# Designing a minibinder against a PARP-type domain

The starting design is an 81-residue minibinder whose fourth helix lies across strands and loops of a PARP-type domain-containing protein from a Rhodothermales bacterium. Its third helix meets a target loop alongside. All structures and binding effects here are model predictions, untested by experiment.

Target: MATYATEIASSGRSKCRGCERSIAKGDVRLGETMMNPRVDRETTFWYHPLCAAYKRPPAILEFLEQGGELEDADRLRQIAEVSEAHPRMARLHVAHVAPSGRATCRACRETIAKDDWRISVVFFEDGYLNPAGYIHAGCVEAYAETTESAMDRVKLFNPELTQAELEMLAESVEG

Starting binder: DEIREEIKRLFYALMAVPDPIKQFEELLRFLRENAGEDESLQRLLRYVERYFSNYQASDPIMRKLVIENLESFMKDFLGID

The predicted pose of the binder on its target:
Amino acid sequence: MATYATEIASSGRSKCRGCERSIAKGDVRLGETMMNPRVDRETTFWYHPLCAAYKRPPAILEFLEQGGELEDADRLRQIAEVSEAHPRMARLHVAHVAPSGRATCRACRETIAKDDWRISVVFFEDGYLNPAGYIHAGCVEAYAETTESAMDRVKLFNPELTQAELEMLAESVEG
Amino acid sequence: DEIREEIKRLFYALMAVPDPIKQFEELLRFLRENAGEDESLQRLLRYVERYFSNYQASDPIMRKLVIENLESFMKDFLGID
């Protein structure tokens, strides 16, 4: 059983477990405190609220159900509900151009050619992101049974992609 | 104690290099030799073995994600920031 709380980050040293980037000093962080089976003691996993909505929907939904307050709560709830309804969509993480032709798409089981856009799949387990291969960008619908919010998710987890790259990727994803 | 401090040292050495195969091997050797019947250290050993296996099976992009995941896990285990 987990407990949830928010606080203002007092330093920039905590890492969001949804995106693995630092939570800036002064930003709101959402904490999920639960038994961590990997270390056999309680651990608080910290998140940017938006990253939690995409990767750890219970942290948003249960916190809000308890009467917790968050900026943009209605939006965060909606995102978390989509993520909970589409667990495979929640696994989509890093997007990039394939550097070789060696990876196999988890959706269609075909080789991902060098220079094709691909998206990494991660399993979020016990507070940790566990890498688990790739899909073609064009296989999002086949993999996740929807493309709803896929590009919003990609943009959040890939902040270094240019607008032109996002548009190219969206053509493949949304096709 | 001395075991915990050596695990920290080996962890930081692993994080300091771009291709830490030798550092994984050194950490695993130390854990195998020193875990004994300590359940916590045996658990650490099992997870580090999984991370190393995943690392060796992964391309360079996935290896980066494995190392980031290992870092989070080791910091949680050791209780450090």

Each step makes one change to the best binder so far, called the parent.

## 1. What does L65K do?

Binder Leu65, in helix 4, only grazes target Ser120 and Pro131. Lysine is predicted to diminish binding sharply, and no reliable pose emerges. A charge is probably hard to accommodate here. The parent stays.

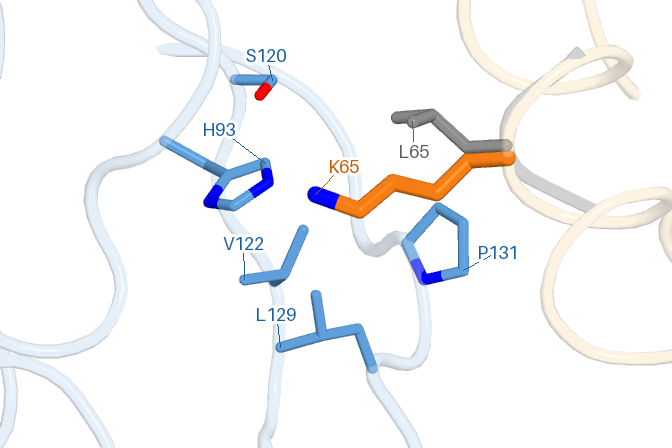
L65K laid onto the parent's pose near target Ser120 and Pro131, with the old side chain gray, the new one orange and target residues blue. In every panel, a dashed line is a polar contact in that particular model; some don't hold up in repeat predictions, and the text doesn't count them.

## 2. How does F73L fare?

Binder Phe73, in helix 4, rests against target Arg38, Val39 and Tyr128. The change is predicted to diminish binding and is dropped. Of those partners, leucine keeps only Arg38, suggesting that it cannot cover the same surface as the ring.

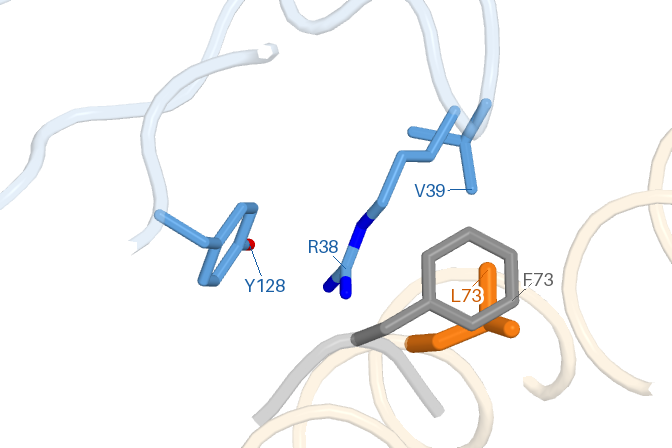
F73L beside target Arg38, Val39 and Tyr128.

## 3. What follows from D59L?

In the loop before helix 4, binder Asp59 forms a salt bridge with target Arg118 and a hydrogen bond with Tyr134. Predicted binding diminishes greatly, so aspartate stays. Leucine trades those interactions for contact with target Pro99, and its greasy bulk likely suits this polar spot poorly.

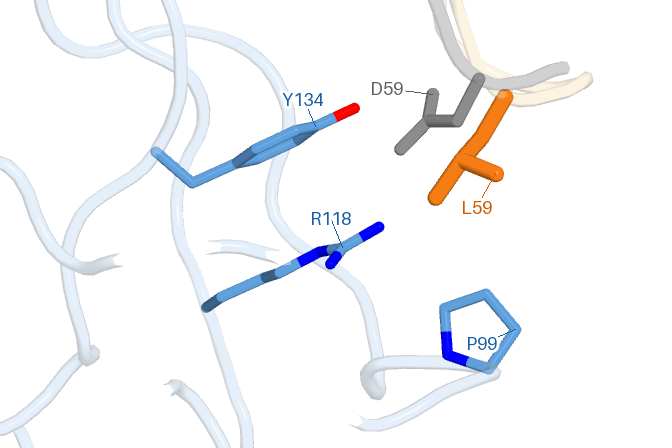
D59L with target Pro99, Arg118 and Tyr134.

## 4. What is the effect of F77L?

Binder Phe77, late in helix 4, leans on target Val39 while its backbone hydrogen-bonds to Arg41. Leucine is predicted to diminish binding and is discarded. Both interactions survive, so the contacts do not explain the loss.

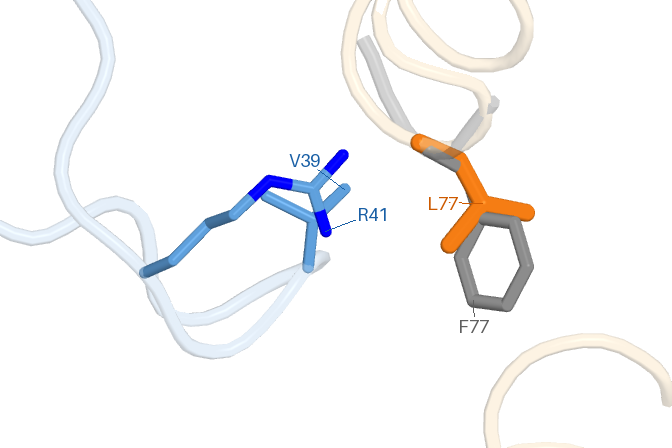
F77L next to target Val39 and Arg41.

## 5. What happens with D76Y?

Binder Asp76, in helix 4, pairs with the charge of target Arg17 and hydrogen-bonds to Tyr128 and, through its backbone, Arg41. The model predicts greatly diminished binding and cannot place the binder with confidence. Tyrosine probably both forfeits the salt bridge and crowds the site. Aspartate remains.

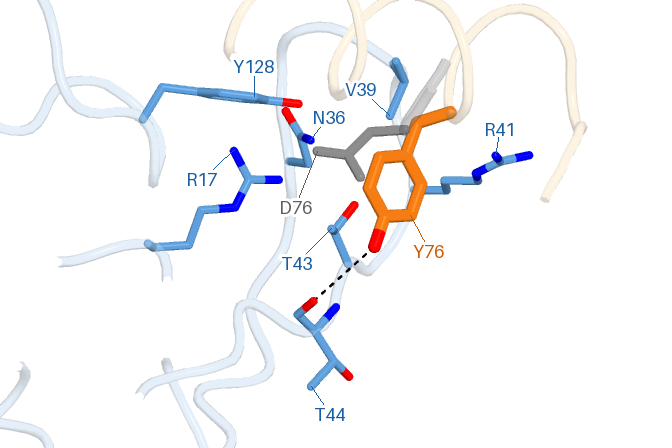
D76Y among target Arg17, Arg41 and Tyr128.

## 6. What does F73M do?

This change again replaces the binder ring touching target Arg38, Val39 and Tyr128. Binding is predicted to diminish, and the parent stands. Methionine holds only Tyr128 of these. Like leucine, it covers part of the patch, which points to shape mattering beyond hydrophobicity.

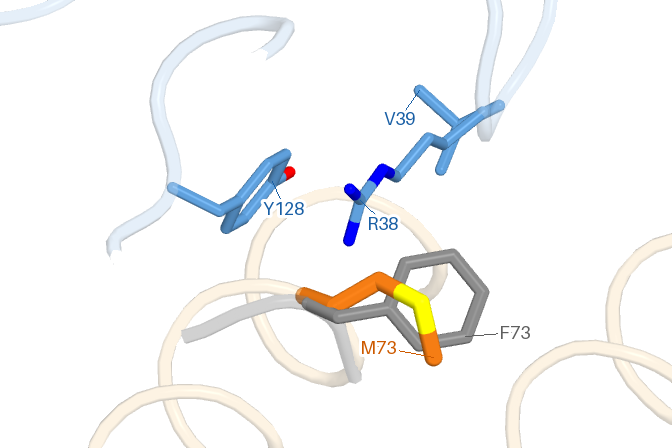
F73M with target Arg38, Val39 and Tyr128.

## 7. How does R43V fare?

From helix 3, binder Arg43 lies against target Arg38 and Asp40. Valine is predicted to diminish binding, so it is set aside. It still meets Arg38 but misses Asp40, and binder Phe73 loses target Val39. Arginine's reach and positive charge may both help beside this loop.

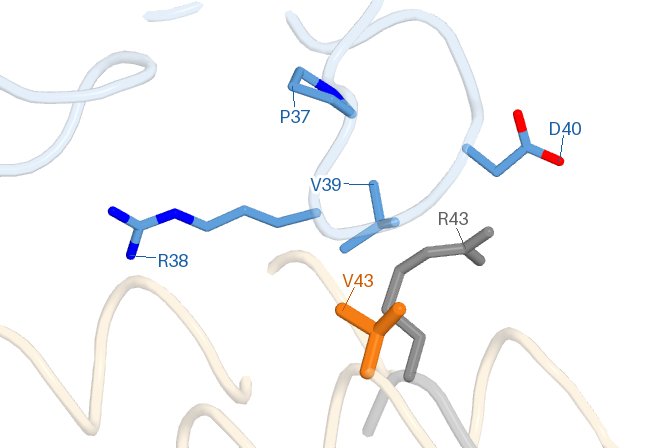
R43V by target Arg38 and Asp40.

## 8. What follows from D59S?

Binder Asp59 again gives up the side chain that bonds to target Arg118 and Tyr134. Predicted binding is essentially unchanged, and the parent is retained. Serine only brushes these residues, His96 and Pro99, while binder Met62 gains target Val94 and Ser120. The salt bridge thus appears dispensable when the replacement is small and polar.

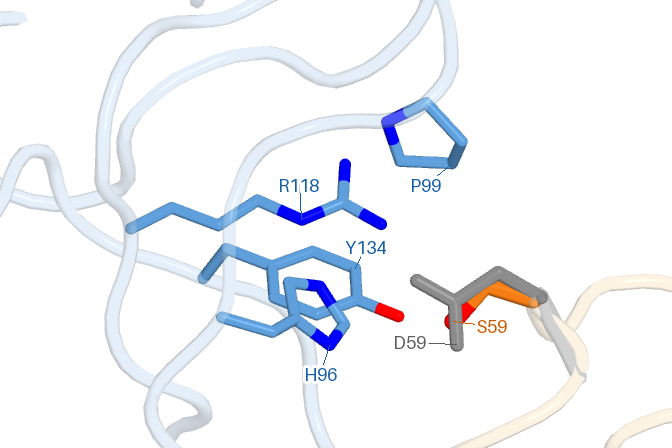
D59S near target His96, Pro99, Arg118 and Tyr134, with the parent laid onto the new pose.

## 9. What is the effect of V66I?

Binder Val66, in helix 4, makes only glancing contact with target Pro131. Isoleucine is predicted to boost binding, and this variant becomes the parent. The contact stays just as faint and offers no explanation, though the extra carbon might improve packing within the binder.

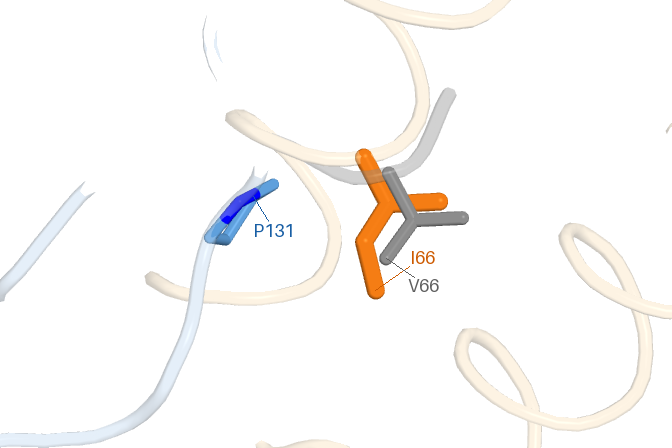
V66I near target Pro131.

## 10. What happens with R43E?

In the current parent, binder Arg43 rests on target Arg38. Reversing its charge is predicted to diminish binding severely, and arginine stays. Glutamate hardly reaches Arg38. Repulsion from nearby target Asp40 could explain why it fares worse than neutral valine did.

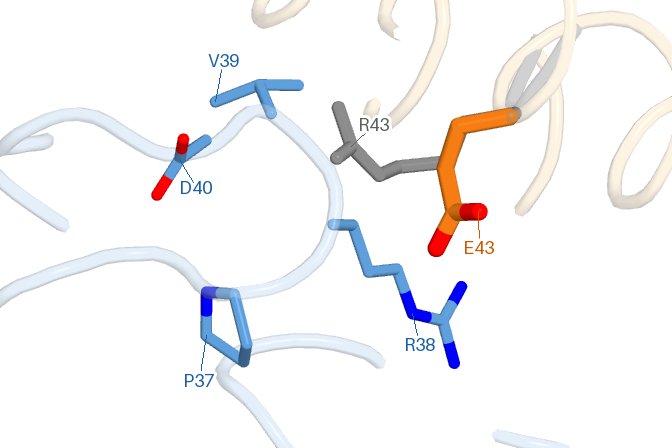
R43E by target Arg38 and Asp40.

## 11. What does S72N do?

Binder Ser72, in helix 4, now hydrogen-bonds to target Lys15 and Glu20 and touches Arg17 and Tyr128. The change is predicted to boost binding and is carried forward. Asparagine keeps the same partners, so the cause is unclear. Its longer amide, both a donor and an acceptor, may fit these mixed charges better.

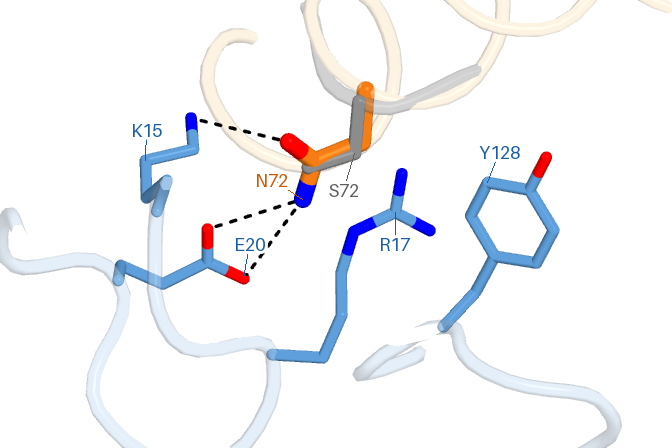
S72N among target Lys15, Arg17, Glu20 and Tyr128.

## 12. How does I61D fare?

Early in helix 4, binder Ile61 sits against target His96. Predicted binding diminishes steeply, leaving the parent in place. No dependable pose is found, plausibly because a short, charged side chain cannot supply isoleucine's nonpolar contact.

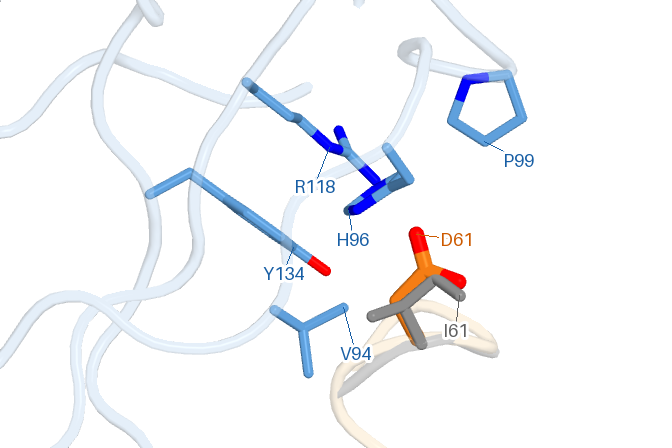
I61D laid onto the parent's pose near target Val94, His96 and Pro99.

## 13. What follows from P20A?

Binder Pro20 lies in a loop and has no consistent contact with the target. Alanine is predicted to boost binding, giving a new parent. It makes no lasting contact either, but binder Ile61 gains target Pro99, and binder Asn69 exchanges hydrogen bonds to target Arg38 and Asn130 for contact with Pro131. The effect is presumably indirect, perhaps a shift in how the helices settle.

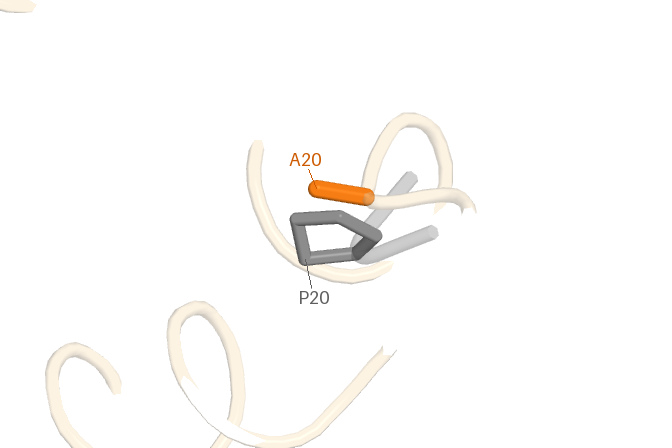
P20A, with no target residue close enough to draw.

## 14. What does I61D do in this parent?

Binder Ile61 now touches both target His96 and Pro99. Aspartate is again predicted to diminish binding greatly and is rejected. The model once more finds no trustworthy pose, supporting the inference that this site needs nonpolar packing.

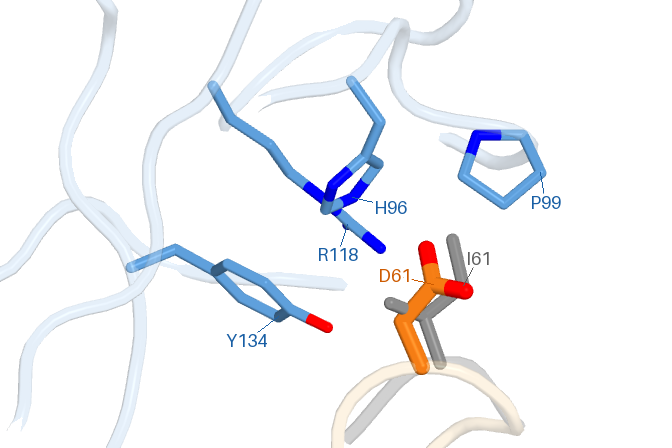
I61D laid onto the parent's pose beside target His96 and Pro99.

## 15. What is the effect of Y47H?

Binder Tyr47, in helix 3, lies against target Arg38. Histidine is predicted to diminish binding, so tyrosine stays. The Arg38 contact persists, and binder Asn69 regains its hydrogen bonds while losing target Pro131. These contacts do not settle the cause, but a larger, electron-rich ring may partner arginine better.

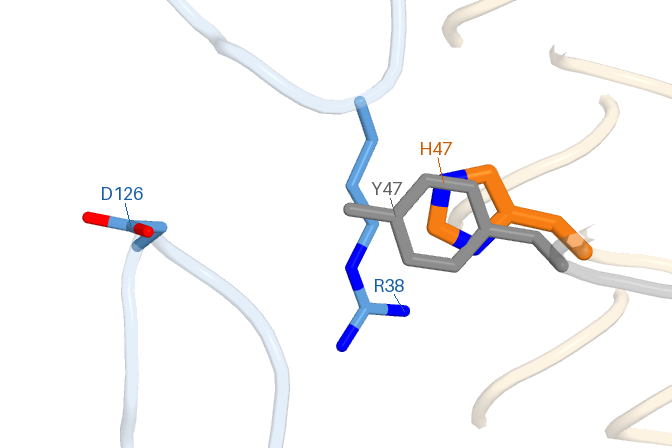
Y47H with target Arg38 and Asp126.

## 16. What does L65K do in this parent?

Binder Leu65 now nestles against target Val94 and Pro131. The model predicts that lysine diminishes binding drastically, and the parent is kept. Lysine forms a salt bridge with target Glu20 but leaves leucine's partners, and binder Met62 loses its backbone hydrogen bond to target Tyr134. The new charge pair apparently cannot make up for the lost packing.

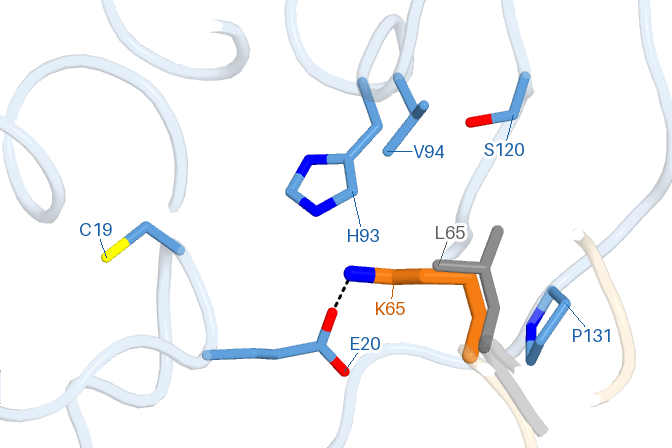
L65K among target Glu20, Val94 and Pro131.

## The resulting design

The best design overall is P20A+V66I+S72N. It has a confidently modelled interface and is predicted to bind far better than the start.

Final binder: DEIREEIKRLFYALMAVPDAIKQFEELLRFLRENAGEDESLQRLLRYVERYFSNYQASDPIMRKLIIENLENFMKDFLGID

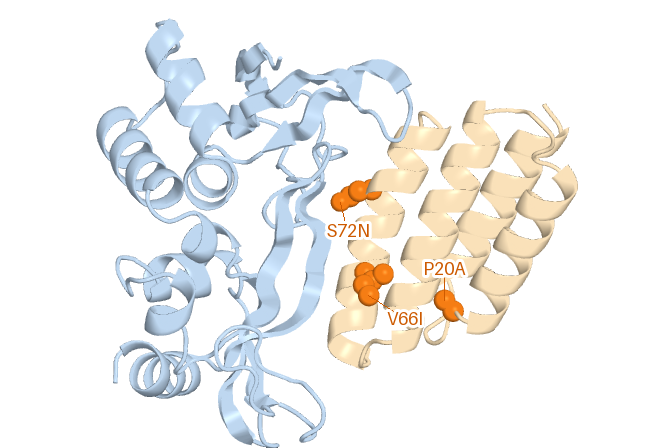
The final complex, with the target pale blue, the binder pale orange and the side chains that differ from the start as orange spheres.

## What this target wants

The predictions favor a nonpolar face on helix 4, with binder Ile61 against target His96 and Pro99, and Leu65 against target Val94 and Pro131. Binder Met62, never varied, covers target Pro131 through Tyr134. Around target Arg38, Val39 and Tyr128, they favor large aromatic rings from the binder: Tyr47, Phe73 and Phe77.

Polar binder residues complete the preferred interface: Asp76 opposite target Arg17, Asn72 beside target Arg17 and Glu20, Arg43 against target Arg38, and a small aspartate or serine at 59. Binder Ile66 and Ala20 also help predicted binding, despite little or no direct contact.

The predictions argue against aspartate at binder position 61, lysine at 65, glutamate or valine at 43, leucine at 59, tyrosine at 76, and smaller or nonaromatic replacements for the rings at 47, 73 and 77.